Researcher: The target is the YchJ-like middle NTF2-like domain-containing protein from Pseudomonadota, possibly just one domain of it.

Target sequence: MSLAHCCGPLHGGEAAPDAERLMRSRYSAFVLGNVPYLLATWHRSQRPAELTLEAGAKWLGLDIRQHRVTGADTAEVEFVARFRVGGKAVRQHERSRFVRDDGRWFYVDGDVL

Starting nanobody, numbered sequentially along the chain: QVQLVESGGGLVQAGASLRLSCAASGSFFSFGPAWMGWYRQAPGKQRELVAAISVNMPMLNYADSVKGRFTISRDRAKNMVYLQMNSLKPEDTAVYYCNFDLRSSYEEYDSWGQGTQVTVSS

Modeller: All structures and outcomes here are computed predictions, untested by experiment.

Researcher: The binder's Asn56, in CDR2, grazes target Phe83, Gln92 and Val112. How does binding shift, if at all, with Asn56→Tyr?

Modeller: It is predicted to shift downward. No reliable pose emerges, so the cause is unclear. The starting design remains the template.

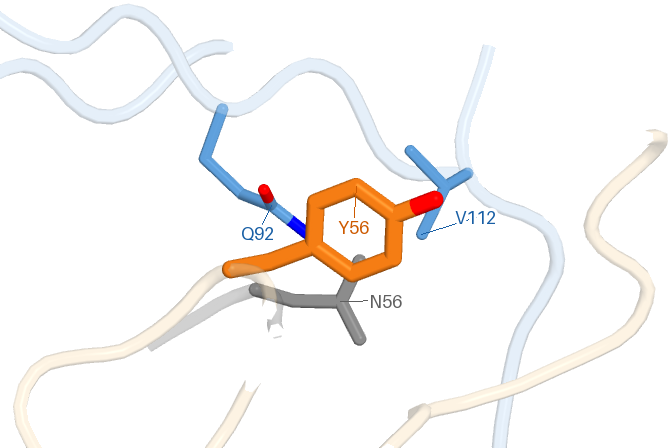
Asn56→Tyr near target Gln92 and Val112, with the old side chain gray, the new orange and target residues blue. The close-ups each come from a single predicted structure, whose polar contacts are dashed; the text follows the consensus of the predictions, so the two can differ.

Researcher: CDR2's Pro58 makes a backbone hydrogen bond with target Glu54 and rests against Ala57, Trp59 and Phe83. In CDR3, Ser104 brushes target Asp109 and Tyr106 lies against Arg97. Would Pro58→Arg, Ser104→Thr and Tyr106→Asn leave binding unaffected?

Modeller: No, predicted binding drops sharply, with no dependable pose. Arginine may suit that largely hydrophobic patch poorly, but the edits aren't separated.

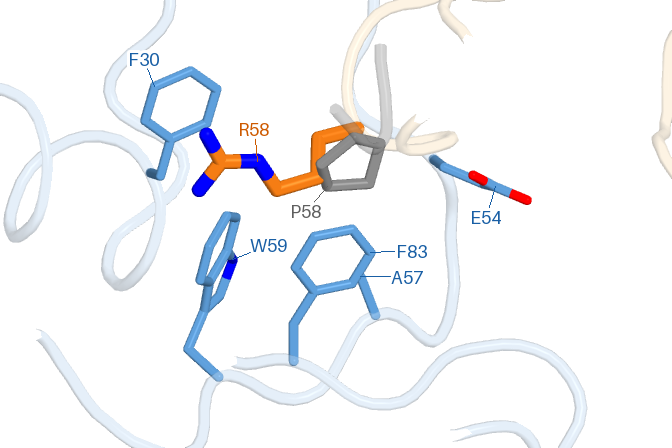
Pro58→Arg, laid onto the template's pose, with target Phe30, Glu54, Ala57, Trp59 and Phe83.

Researcher: Arg103, in CDR3, only skims target Gln46. Is the Arg103→Asp variant a stronger binder?

Modeller: No, it is predicted to be far weaker, and its placement is uncertain. So faint a contact doesn't explain the loss.

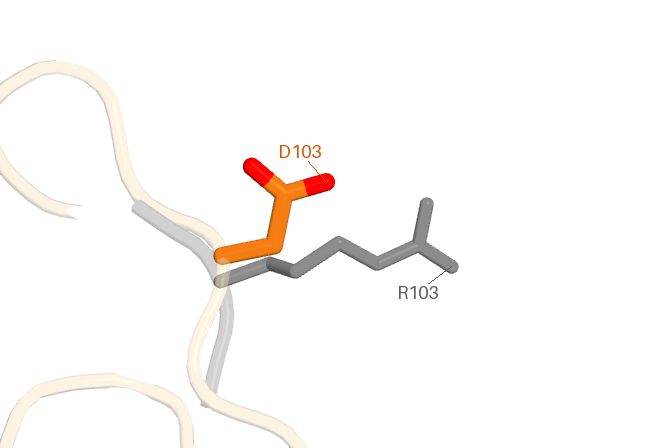
Arg103→Asp, with no target residue close enough to draw.

Researcher: How does binding shift with Pro58→Gln alone, at the site beside target Trp59 and Phe83?

Modeller: Steeply downward in the prediction, without a trustworthy pose. Proline's ring probably both fits those aromatics and holds the loop in shape for its backbone bond.

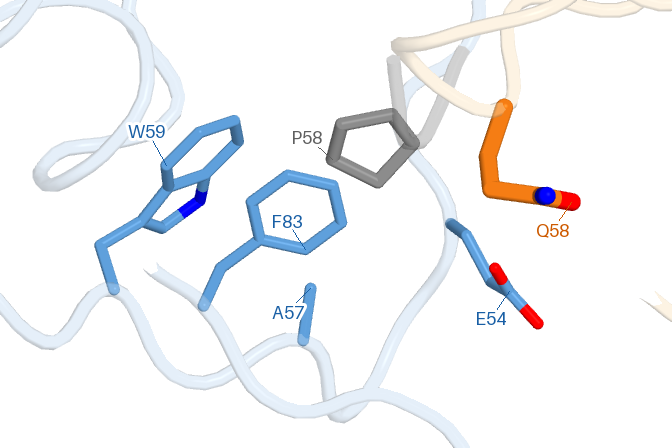
Pro58→Gln with target Glu54, Ala57, Trp59 and Phe83.

Researcher: Ser30, in CDR1, grazes target Val112, as Ser104 does Asp109. Is it true that Ser30→Thr with Ser104→Glu would leave binding unaffected?

Modeller: No, modelled binding falls heavily and the pose is unresolved. Glutamate might repel target Asp109, though either edit could be responsible.

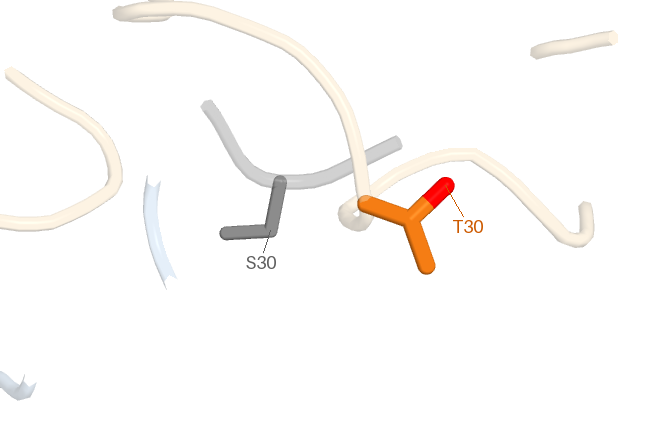
Ser30→Thr, laid onto the template's pose, with no target residue close enough to draw.

Researcher: Does Asn56→Glu, at the light contact with target Phe83, Gln92 and Val112, make a stronger binder?

Modeller: No, a much weaker one is predicted, with no convincing pose. A charge may be costly beside those partly hydrophobic neighbours, though that wouldn't explain the tyrosine result.

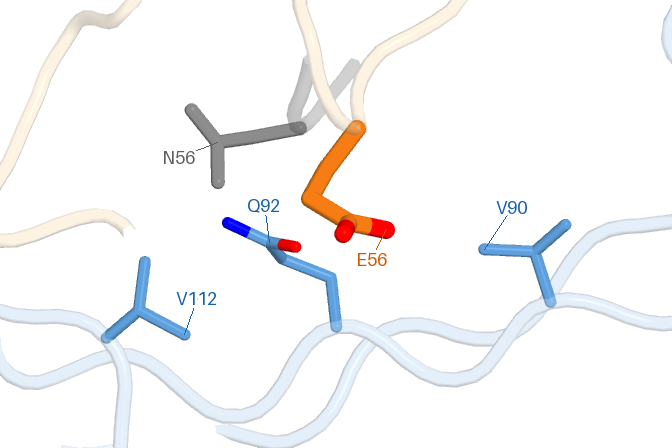
Asn56→Glu with target Val90, Gln92 and Val112.

Researcher: What shift comes with Arg103→Leu, next to target Gln46?

Modeller: A large predicted drop, again without a settled pose. Neither an acidic nor a hydrophobic replacement serves, for reasons the contacts don't reveal.

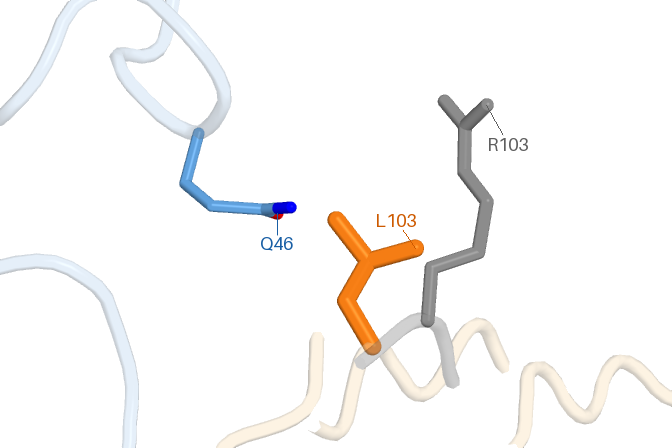
Arg103→Leu with target Gln46.

Researcher: Would Ser30→Tyr, by target Val112, and Pro58→Val, against target Trp59 and Phe83, leave binding unchanged?

Modeller: No, it is expected to fall a long way, and no pose is reliable. Valine is hydrophobic but lacks proline's backbone constraint, which may matter; the tyrosine could also be to blame.

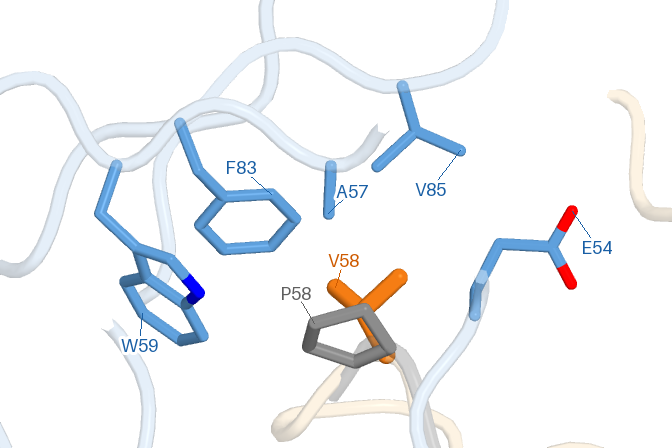
Pro58→Val with target Glu54, Ala57, Trp59, Phe83 and Val85.

Researcher: CDR2's Met59 nestles against target Phe30, Trp42 and Leu51. In CDR1, Ser30 brushes target Val112, and Phe31 brushes Asp111 and Val112. Is the variant with Ser30→Ala, Phe31→Leu and Met59→Trp stronger?

Modeller: No, far weaker by prediction, with no clear placement. Rigid tryptophan may not fit where flexible methionine does, but it isn't tested alone.

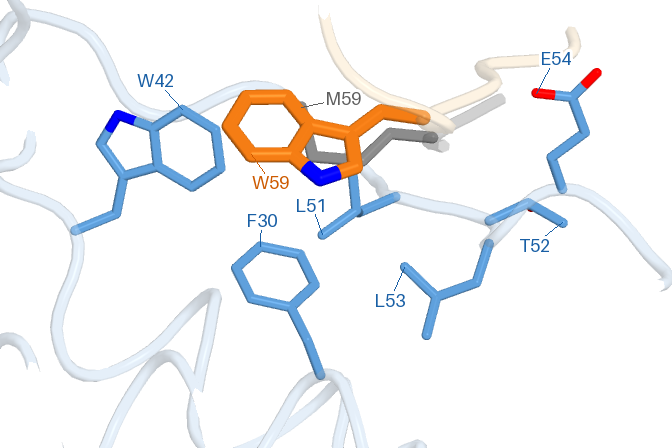
Met59→Trp with target Phe30, Trp42 and Leu51 through Glu54.

Researcher: CDR1's Gly32 skims target Gly110 and Val112. CDR2's Leu60 pairs backbones with target Thr52 and lies against it and Glu54. How does binding shift with Gly32→His and Leu60→Thr?

Modeller: Sharply downward, as modelled, leaving the pose in doubt. Histidine might crowd the target backbone, or threonine might give up useful packing.

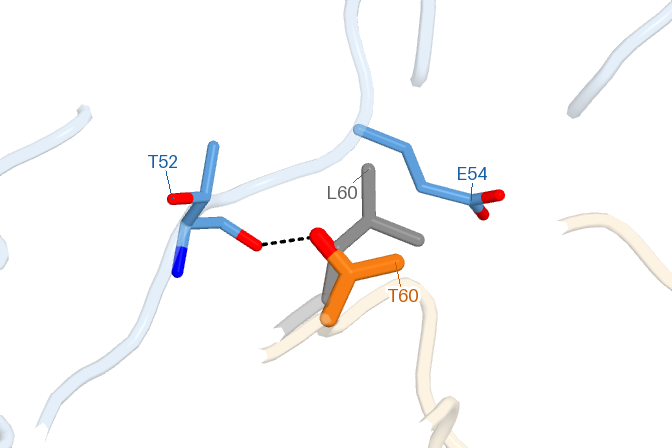
Leu60→Thr with target Thr52 and Glu54.

Researcher: Would Met59→His, among target Phe30, Trp42 and Leu51, plus Arg103→Lys, near target Gln46, leave binding unaffected?

Modeller: No, predicted binding drops greatly, with no credible pose. Polar histidine plausibly mismatches that oily patch, though every Arg103 replacement so far has also accompanied a loss.

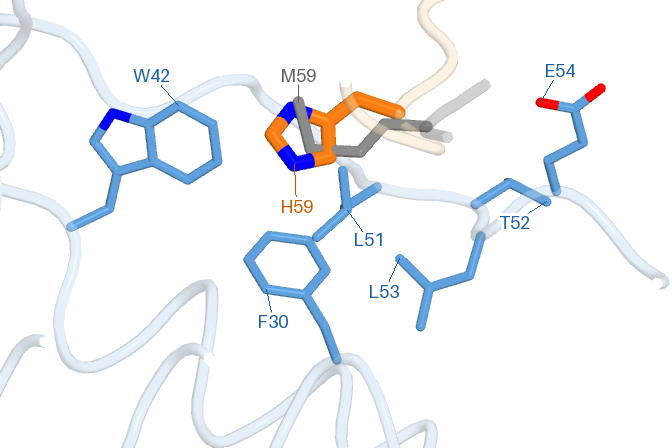
Met59→His with target Phe30, Trp42 and Leu51 through Glu54.

Researcher: CDR1's Pro33 and CDR3's Ser104 both graze target Asp109. Do Pro33→Asn and Ser104→Asn make a stronger binder?

Modeller: Yes, stronger in the prediction, and this becomes the template. Both asparagines settle against target Asp109, and Asn33 hydrogen-bonds to Gln46. The salt bridge to target Glu54 passes from binder Arg76 to Arg74. Amides probably suit this polar surface, though neither edit can be credited alone.

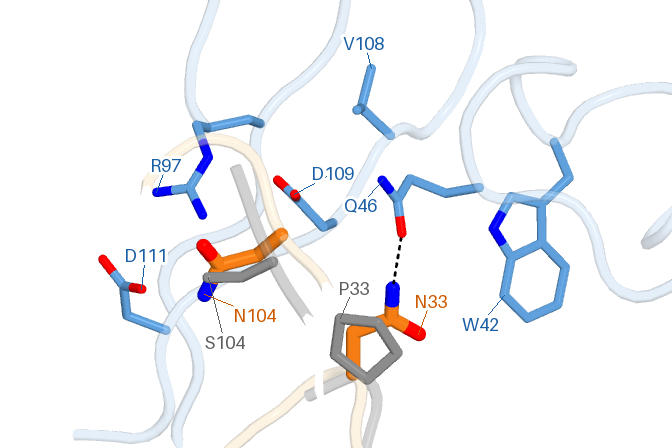
Pro33→Asn and Ser104→Asn with target Trp42, Gln46, Arg97, Val108, Asp109 and Asp111.

Researcher: CDR1's Phe29 brushes target Val112, Leu60 lies along target Thr52 and Glu54, and CDR2's Asn61 touches target Glu50 and hydrogen-bonds to its backbone. What shift follows Phe29→Glu, Leu60→Ser and Asn61→Arg?

Modeller: Essentially none is predicted, so the template stays. Glu29 still brushes Val112. Ser60 keeps the backbone pairing and trades packing for another hydrogen bond to Thr52, which binder Tyr62 now touches. Arg61 contacts Glu50 without the hydrogen bond, and binder Arg74 loses its salt bridge. Gains and losses may cancel.

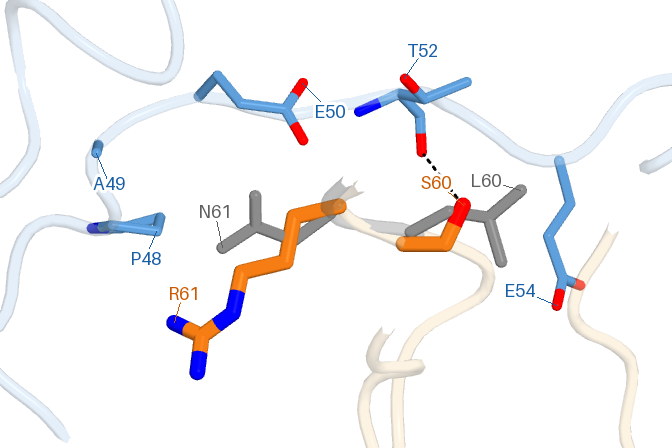
Leu60→Ser and Asn61→Arg with target Pro48, Ala49, Glu50, Thr52 and Glu54.

Researcher: Tyr106 rests against target Arg97. Is it true that Tyr106→Arg would leave binding unaffected?

Modeller: No, predicted binding rises, making this the template. Arg106 still touches Arg97 and forms a salt bridge with target Asp111, while binder Ser105 gains a hydrogen bond to Arg97. These apparently outweigh having two positive charges close together.

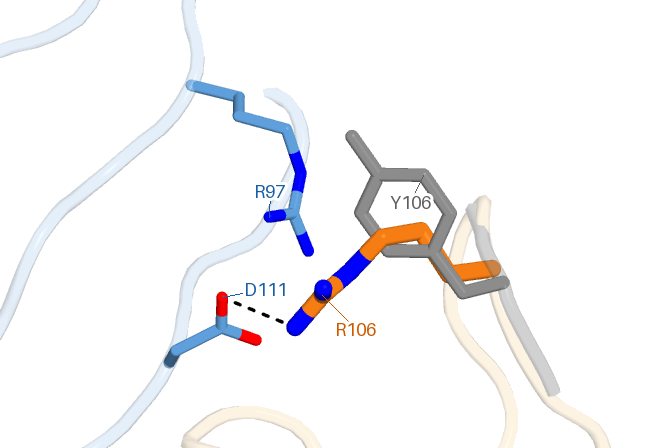
Tyr106→Arg with target Arg97 and Asp111.

Researcher: Asn33 hydrogen-bonds to target Gln46 and sits against Asp109. Is the Asn33→Phe variant stronger?

Modeller: No, it is predicted to be weaker, so Asn33 stays. The ring meets target Tyr107 and Asp109, but the Gln46 bond goes, as do backbone bonds from binder Ser30 to target Val112 and binder Gly32 to target Gly110. Its bulk probably displaces CDR1.

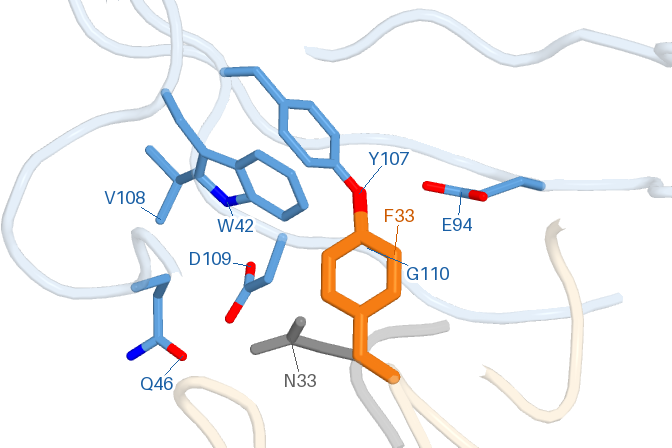
Asn33→Phe with target Trp42, Gln46, Glu94 and Tyr107 through Gly110.

Researcher: Gly32 pairs backbones with target Gly110, Asn56 now rests on target Gln92, and CDR3's Ser105 hydrogen-bonds to target Arg97 and Asp109. How does binding shift with Gly32→Ala, Asn56→Tyr and Ser105→Thr?

Modeller: Upward in the prediction, and all three carry forward. Ala32 keeps its backbone bond and presses against target Glu94 and Gly110, Tyr56 lies on Val112, and Thr105 has no lasting contact. Binder Asn33 gains a backbone bond to Asp109 and Pro58 packs against Glu54, while Asn104 and Arg106 lose packing on Asp109 and Arg97, respectively. A snugger CDR1 and CDR2 may compensate, but no edit is isolated. Asn56→Tyr alone hurt the starting design, so its effect may depend on context.

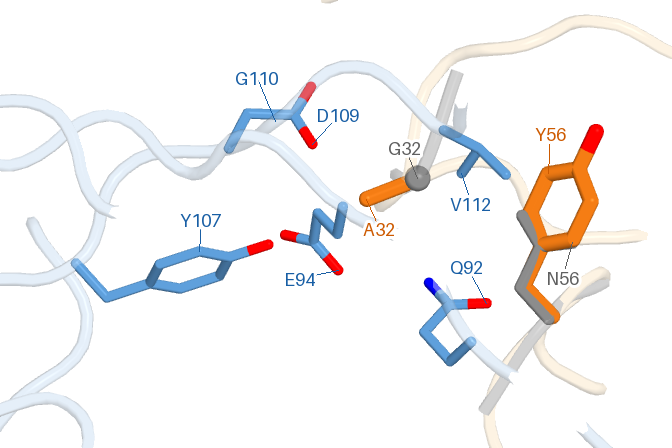
Gly32→Ala and Asn56→Tyr with target Gln92, Glu94, Tyr107, Asp109, Gly110 and Val112.

Researcher: Which design is best overall?

Modeller: That last variant, with a confident interface and predicted binding far above the start. It carries Gly32→Ala, Pro33→Asn, Asn56→Tyr, Ser104→Asn, Ser105→Thr and Tyr106→Arg.

Final sequence: QVQLVESGGGLVQAGASLRLSCAASGSFFSFANAWMGWYRQAPGKQRELVAAISVYMPMLNYADSVKGRFTISRDRAKNMVYLQMNSLKPEDTAVYYCNFDLRNTREEYDSWGQGTQVTVSS

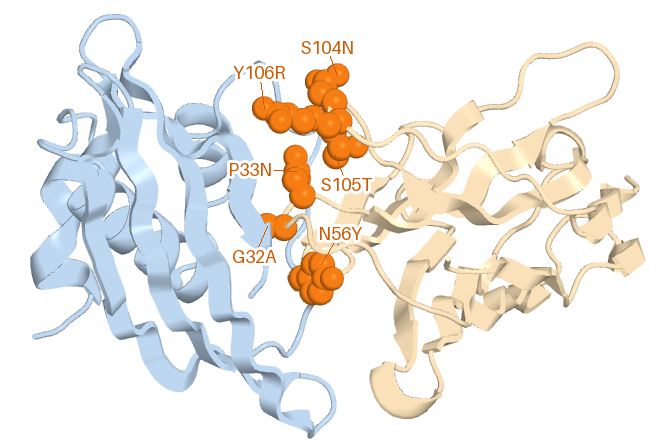
The final complex, target pale blue and binder pale orange, with side chains changed from the start as orange spheres.

Researcher: What does this target want from a binder?

Modeller: The predictions favor a hydrophobic CDR2 core: binder Met57 against target Phe30, Trp59 and Gln92, Pro58 against Trp59 and Phe83, and Met59 against Phe30, Trp42 and Leu51. Binder positions 58 and 60 pair backbones with target Glu54 and Thr52, with some side-chain latitude at 60.

In CDR1, they favor small residues at 30 and 32, bonding to the backbone of target Val112 and Gly110, and a compact polar side chain at 33 for target Gln46 and Asp109. In CDR3, they favor keeping Arg103, which ends up against target Pro48, and arginine over tyrosine at 106, although its salt bridge isn't among the final design's main contacts.

They argue against replacing the binder's Pro58, a bulky ring at 33, glutamate at 56 and, less certainly, aromatic rings at 59.